# Side-chain changes in a minibinder against a Bacteroidaceae helix-turn-helix protein

The starting design is a 94-residue helical minibinder that rests its first and fourth helices against a helix-turn-helix domain-containing protein from Bacteroidaceae.

Target sequence: MNLSAHHLTQIVKLVTGQSVSDFIFEMLFSEARNLLTHSKLSIQEIATTLNFSDQSSFGKFFKRKAGVSPVDFRKDIVFVEEE

Starting binder sequence: SNREEKQIAAALVMMQVLLKLGNGEISKDEARELFIEKMEKNGLSKEEALEFKREVKKKALEKAAEKGIPEGEVSPNELRSYVFQVLMQEIMSQ

In silico complex, binder last:
């Protein structure tokens, strides 16, 4: 609306101490883990919910942050709970 | 505008607090206190902070209603997820 990209960057830095990019990715990763852990949403539905263009883009993002794919992350949670 | 800046700052503060709560750094009671503290540090009164929280909750419940989930049946995890969506929209739509 009325804020320049530069101004928004300044507000995010002042409030969070982080760049816009780092803040957004941290928040997306936190919510991705929450949805994988506590919801029954498919990986595609999670990608849509988090506003990724497709499941592949979400998968690459998630694997970069977590070290494993969303599918494998969810499998590990279920395996541990069965113990 | 000043109002728009306050809305963005409020959304950012709330997301930071939710992150700390979700990763176990703070309790629910600590999160409530931290939210007010951070809002005031960023130029929003306690009253403005509570109003923002009410509006976010209202919008989150509206999202649940669009999915056919009555207010009394929204689980805590569902509410958190809708709240997250509302906050992201507030930040990203600016």
């Amino acid at each position: 609306m009325n804020l320049s990209a530069h101004h928004l960057t300044q507000i995010v830095k002042l409030v969070t101490g982080q760049s816009v990019s780092d803040f957004i990715f941290e928040m997306l990763f936190s919510e991705a883990r929450n949805l994988l852990t506590h919801s029954k949403l498919s990986i595609q539905e999670i990608a849509t919910t988090l506003n990724f263009s497709d499941q592949s883009s979400f998968g690459k993002f998630f694997k970069r942050k977590a070290g494993v794919s969303p599918v494998d992350f969810r499998k590990d949670i279920v395996f541990v709970e069965e113990e | 505008s000043n109002r728009e800046e306050k809305q963005i700052a409020a959304a950012l503060v709330m997301m930071q607090v939710l992150l700390k709560l979700g990763n176990g750094e703070i309790s629910k009671d600590e999160a409530r206190e931290l939210f007010i503290e951070k809002m005031e540090k960023n130029g929003l009164s306690k009253e403005e902070a509570l109003e923002f929280k009410r509006e976010v909750k209202k919008k989150a419940l509206e999202k649940a209603a669009e999915k056919g989930i009555p207010e009394g049946e929204v689980s805590p995890n569902e509410l958190r997820s809708y709240v997250f969506q509302v906050l992201m929209q507030e930040i990203m739509s600016q």

All structures and outcomes here come from computational prediction, not from experiment.

Binder helix 1 follows a largely nonpolar stretch of the target, running from L3 through I11 and V15 to F23 and M27. Binder helix 4 covers target I24 and M27 and makes polar contacts with target E31. Each candidate alters binder residues and is compared with the baseline, the best design up to that point.

## 1. L12E

Binder L12, in helix 1, sits among target I11, V12, V15, T16 and F23. Changing it to glutamate is predicted to be very harmful. No reliable binding pose emerges, probably because burying a carboxylate among mostly nonpolar groups is costly.

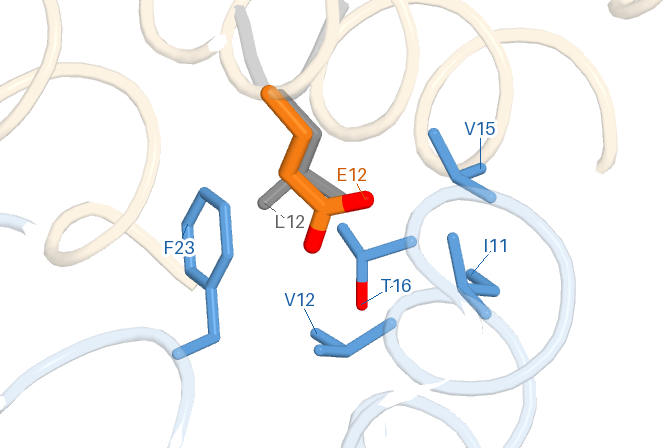
L12E overlaid on the baseline pose near target I11, V12, V15, T16 and F23, with the old side chain gray, the new one orange and target residues blue. Throughout, dashed lines are the polar contacts of just the one model drawn; the text goes by what most predictions agree on, which may be fewer bonds.

## 2. L12H and F84M

This candidate changes L12 along with helix 4 residue F84, which lies against target M27, E31 and L50. Predicted affinity falls sharply, and the binder's placement becomes uncertain. A polar imidazole may suit the leucine site poorly, though the two effects cannot be separated.

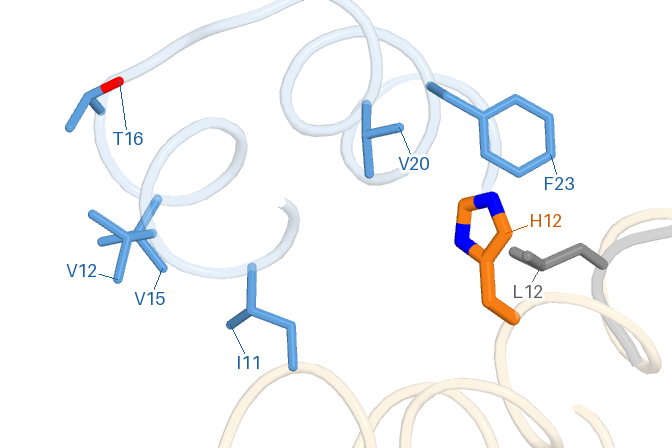
L12H with target I11, V12, V15, T16, V20 and F23.

## 3. M15R

Binder M15 extends from helix 1 onto target F23 and M27. Arginine here is expected to reduce affinity greatly. The model finds no dependable pose, suggesting that this greasy surface accommodates a charged guanidinium badly.

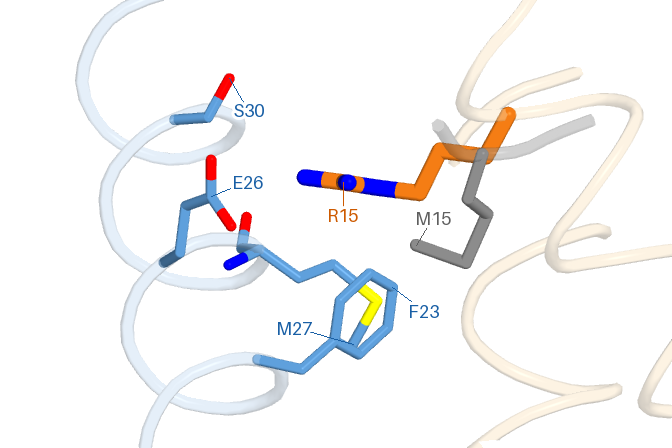
M15R with target F23, E26, M27 and S30.

## 4. Q16K, R80K and F84L

Binder Q16 touches target T16, R80 forms a salt bridge with target E31 and contacts N34, and F84 covers target M27, E31 and L50. Together the changes are predicted to be harmful. With no well-defined pose, the loss cannot be traced to the added charge, the altered salt-bridge partner or the missing ring.

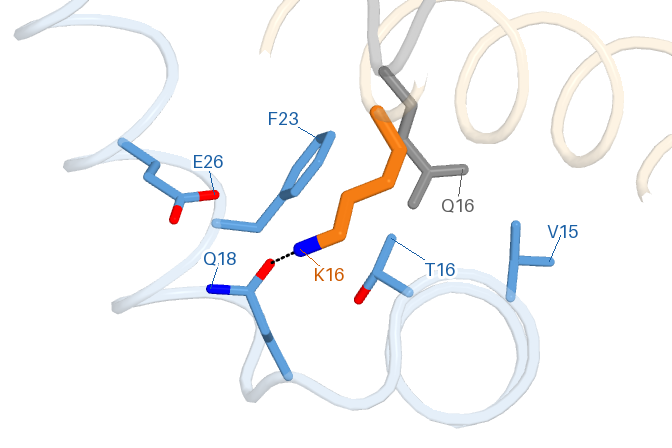
Q16K with target V15, T16, Q18, F23 and E26.

## 5. I91L

Binder I91, late in helix 4, only grazes target F23 and I24. Predicted affinity rises with leucine, and this candidate becomes the baseline. L91 touches the same pair just as lightly, while binder Q16 gains contact with target F23. Leucine's greater preference for helices may contribute, since its own contacts do not explain the gain.

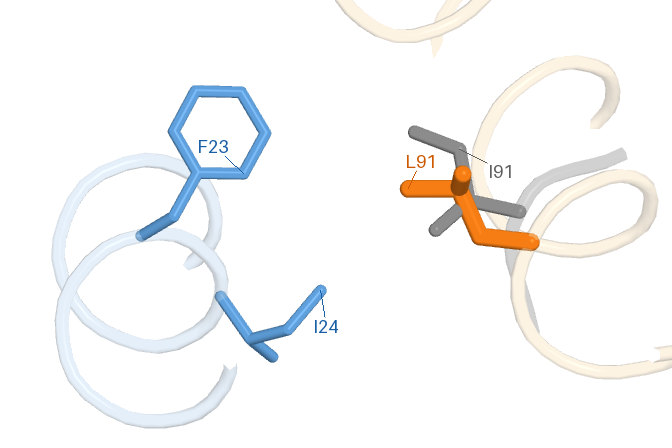
I91L with target F23 and I24.

## 6. I8A

In helix 1, binder I8 meets target L8 and I11. Trimming it to alanine is expected to reduce affinity. A8 reaches only target I11, and binder E5 loses its hydrogen bond and packing with target H7. Despite new contacts from binder E4 and R80, a methyl group seems too small to support this end of the interface.

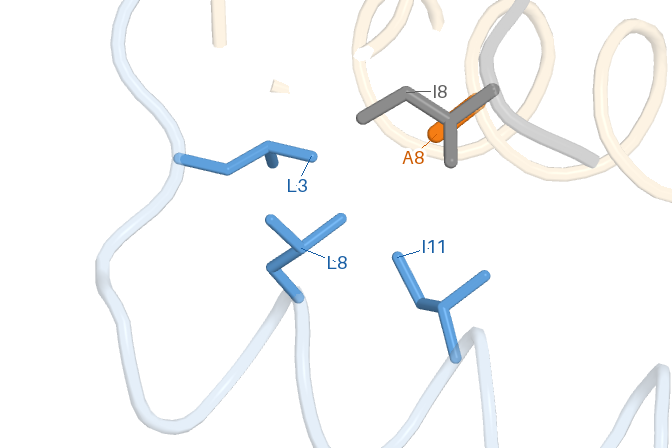
I8A with target L3, L8 and I11.

## 7. S1Q and L12Y

Binder S1, at the chain terminus, has no consistent target contact, whereas L12 occupies the patch between target I11 and F23. The pair of changes is predicted to be strongly harmful, leaving no credible pose. The bulky tyrosine is the likelier cause, although it is not tested alone.

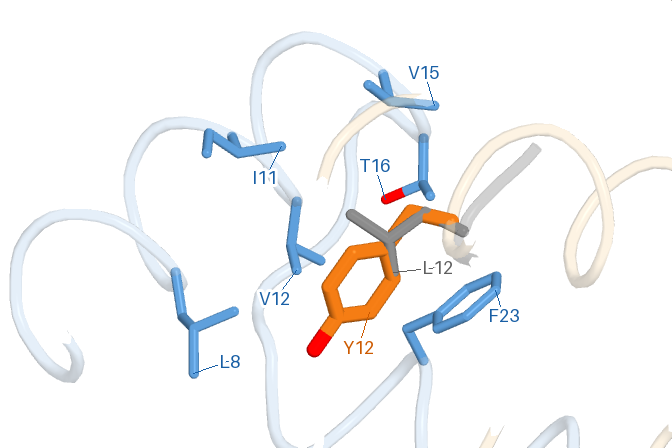
L12Y with target L8, I11, V12, V15, T16 and F23.

## 8. A9L, N42D and N77D

Binder A9 in helix 1 and N42 in helix 2 both brush target V15, while N77 in helix 4 contacts target H38. Predicted affinity falls with this combination, and the pose is unresolved. Either the added bulk or the new negative charges could be responsible.

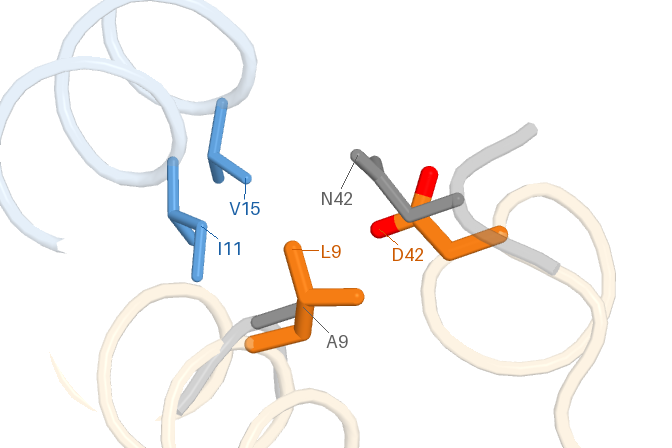
A9L and N42D with target I11 and V15.

## 9. A9V

Here binder A9, which scarcely reaches target V15, changes alone. Valine is predicted to be helpful and is carried forward. V9 now packs against target V15, plausibly filling a small gap with nonpolar surface. Nearby, binder E4 picks up target M1, and binder I8 loses target L8.

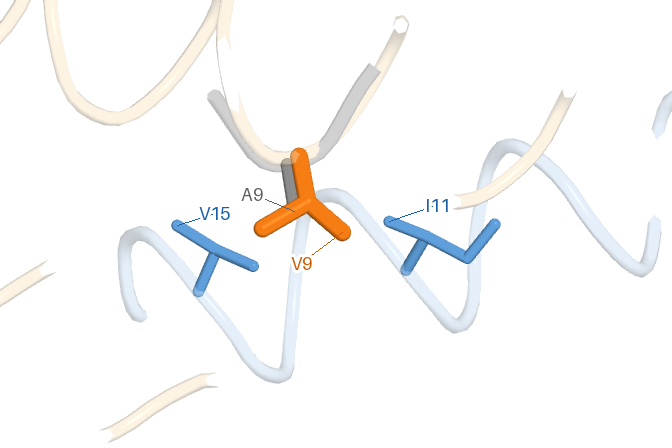
A9V with target I11 and V15.

## 10. E4N, L12Y and N77S

Binder E4 touches target M1 and hydrogen-bonds to the backbone of target N2. L12 fills its nonpolar patch, and N77 contacts target H38. These changes are expected to reduce affinity substantially.

Binder N4 makes no lasting contact, S77 barely reaches the target, and Y12 misses target I11. Binder Q16 and R80 gain hydrogen bonds, but V9, Q16 and Q85 each lose a packing contact. The large ring may displace its neighbors, though the other changes could share the blame.

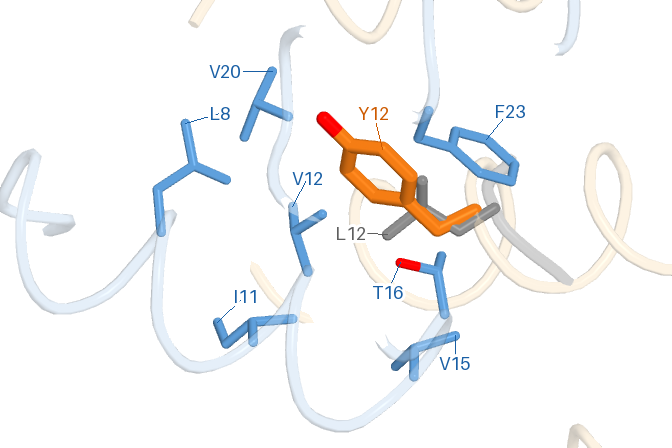
L12Y with target L8, I11, V12, V15, T16, V20 and F23.

## 11. F84K and S93I

Binder F84 now spans target M27, L28, E31 and L50, while S93, at the end of helix 4, has no regular partner. Predicted affinity drops. K84 forms a salt bridge with target E31 but gives up the other three residues, and I93 stays unengaged. Binder M88 shifts from target I24 toward E31. The ion pair apparently fails to repay the lost nonpolar packing.

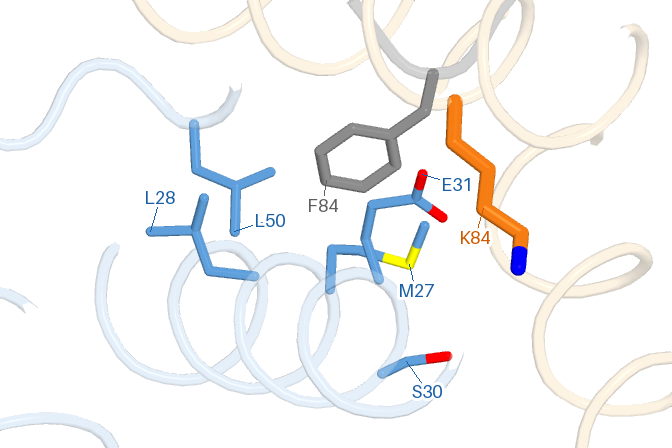
F84K with target M27, L28, S30, E31 and L50.

## 12. E4L and F84M

Binder E4 engages target M1 and the N2 backbone, and F84 covers target M27, L28, E31 and L50. This candidate is expected to enhance affinity, so both changes enter the baseline.

Binder L4 packs against target N2 and L3, while M84 keeps only target M27. Binder L19 gains target S30, and M88 trades target I24 for M27 and E31. Nonpolar contact near the target's terminus or repacking around methionine could explain the gain, but neither change is isolated.

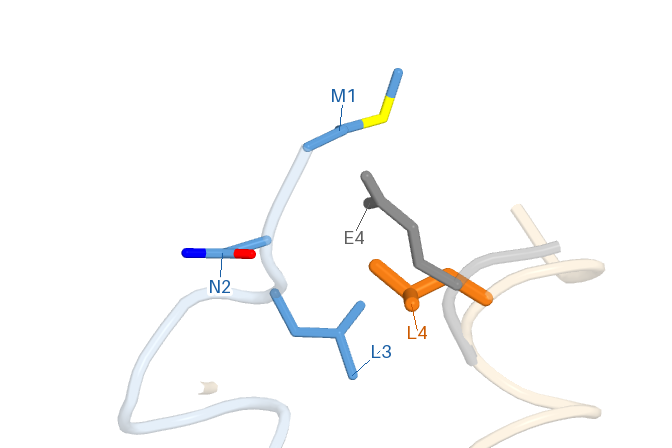
E4L with target M1, N2 and L3.

## 13. L12T

Binder L12 still contacts target I11, V12, V15, T16 and F23. Threonine in its place is predicted to be harmful. T12 retains only target V15 and F23, and although binder I8 gains target I11, L19 loses target S30. The shorter, more polar side chain probably leaves the site underfilled.

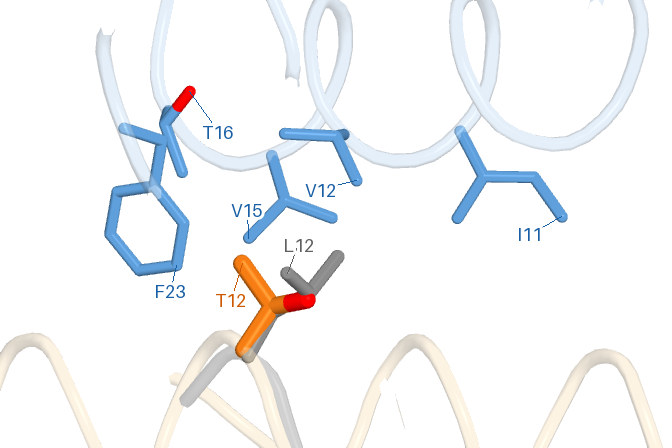
L12T with target I11, V12, V15, T16 and F23.

## 14. I8V, L19Q and M88L

In helix 1, binder I8 touches target L3 and L8, and L19 touches target E26, M27 and S30. In helix 4, M88 meets target M27, L28 and E31. Predicted affinity rises, and all three changes are kept.

Binder V8 retains target L3, and L88 retains target M27 and L28. Q19 hydrogen-bonds to target E26 while still packing against it and M27. An amide beside a carboxylate and leucine on nonpolar surface are both sensible matches, but their separate contributions are unknown.

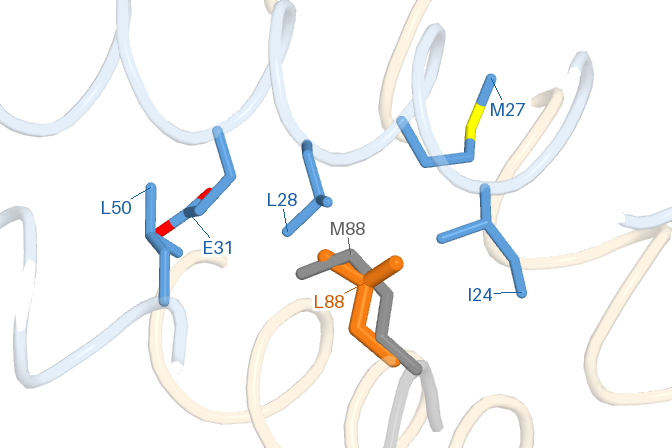
M88L with target I24, M27, L28, E31 and L50.

## 15. M15F and N42V

Binder M15 lies on target F23 and M27, and N42 lightly touches target V15. The changes are predicted to be highly harmful, and no trustworthy pose remains. A rigid ring may fit less readily than flexible methionine, but the valine could also be at fault.

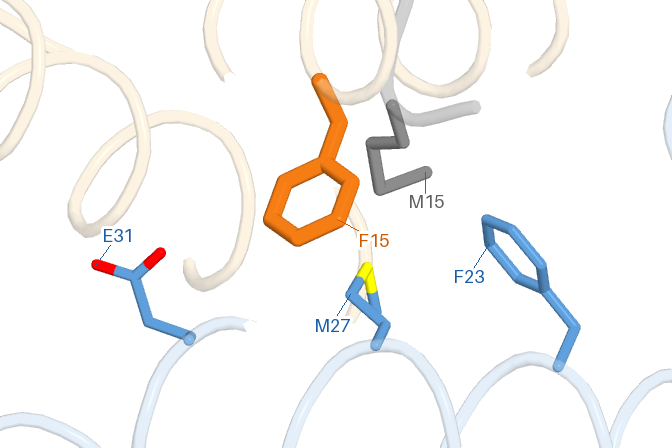
M15F with target F23, M27 and E31.

## 16. N42Y

Binder N42, in marginal contact with target V15, now changes alone. Predicted affinity falls steeply, and the model cannot place the binder with confidence. So slight an original contact does not explain this result; tyrosine may crowd the interface or disturb the binder's own packing.

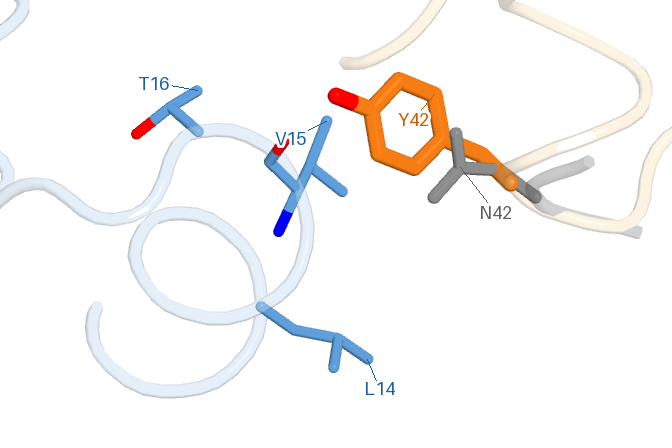
N42Y overlaid on the baseline pose near target L14, V15 and T16.

## 17. S81D

Binder S81, in helix 4, hydrogen-bonds to target E31 and N34. Aspartate is expected to reduce affinity severely. No convincing pose is found, likely because a hydrogen-bond donor gives way to a negative charge that repels target E31.

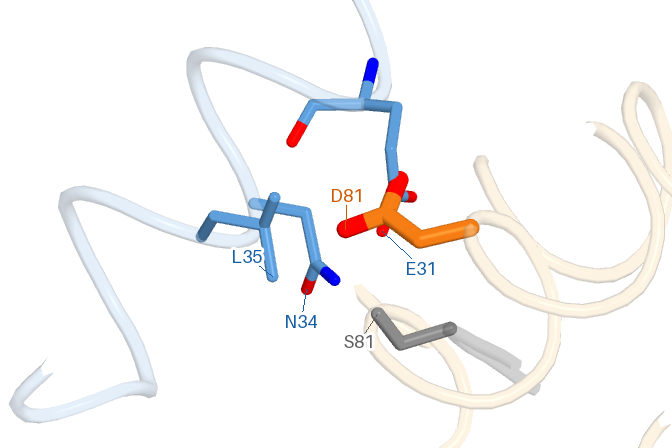
S81D overlaid on the baseline pose near target E31, N34 and L35.

## 18. E5D

Binder E5, early in helix 1, hydrogen-bonds to target H7 and packs against it and I11. Shortening it to aspartate is predicted to be harmless but offers no clear gain, so the baseline keeps E5. D5 preserves the same contacts, suggesting that either carboxylate can reach the histidine.

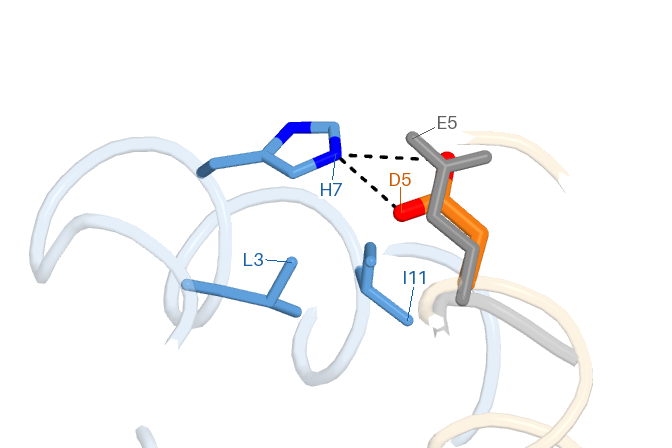
E5D with target L3, H7 and I11.

## 19. Q85H

Binder Q85, in helix 4, hydrogen-bonds to target E31 and lies against it and T49. With histidine, predicted affinity falls dramatically and the pose becomes unreliable. The shorter, stiffer side chain may be unable to reproduce glutamine's hydrogen-bond geometry.

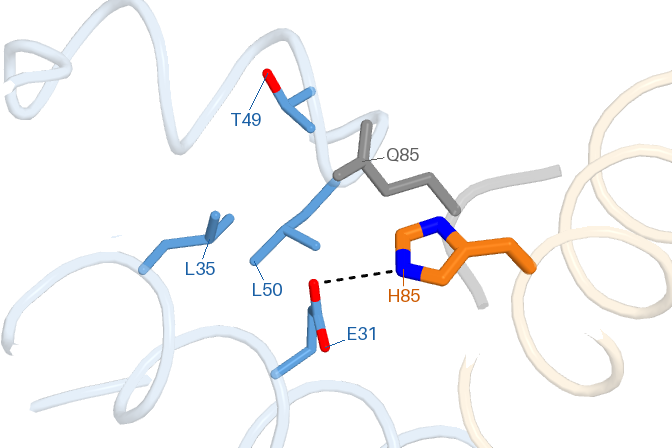
Q85H with target E31, L35, T49 and L50.

## The resulting design

The best design overall is candidate 14, which carries E4L, I8V, A9V, L19Q, F84M, M88L and I91L. Its interface is modelled with confidence, and its predicted affinity is far above that of the starting design.

Final binder sequence: SNRLEKQVVAALVMMQVLQKLGNGEISKDEARELFIEKMEKNGLSKEEALEFKREVKKKALEKAAEKGIPEGEVSPNELRSYVMQVLLQELMSQ

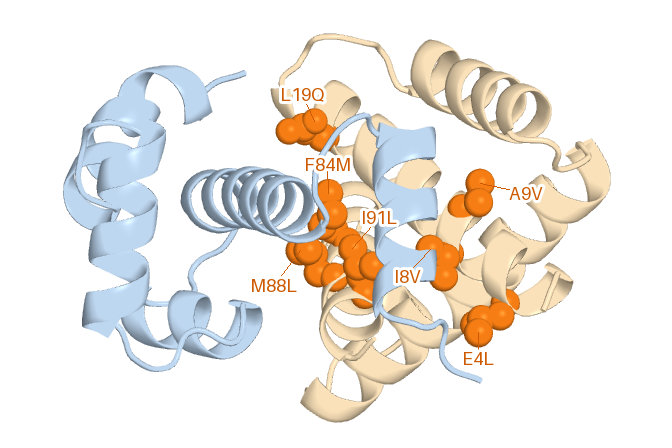
The final complex, with the target pale blue, the binder pale orange and side chains that differ from the start shown as orange spheres.

## What the target wants from a binder

The predictions favor a closely fitted nonpolar core. Binder position 12 prefers leucine against target I11, V12, V15, T16 and F23, and position 15 prefers methionine against target F23 and M27. Valine at binder position 9 covers target V15, while L4 and V8 meet target L3. In helix 4, binder M84, L88, L91 and M92 together cover target F23, I24, M27 and L28.

Around this core, the predictions favor matched polar partners: binder S81 and Q85 as neutral donors to target E31, Q19 beside target E26, N23 beside target R33, and either acidic residue at binder position 5 for target H7. Support for L4, V8, Q19, M84 and L88 comes only from combined changes, and N23 and M92 are never varied.

The features to avoid, according to the predictions, are charge at binder positions 12, 15 and probably 84, undersized side chains such as alanine at 8 or threonine at 12, and aspartate at 81 beside target E31. Rings also fare poorly, with tyrosine at 42 and histidine at 85 disfavored on their own, and those at 12 and 15 disfavored in combination with other changes.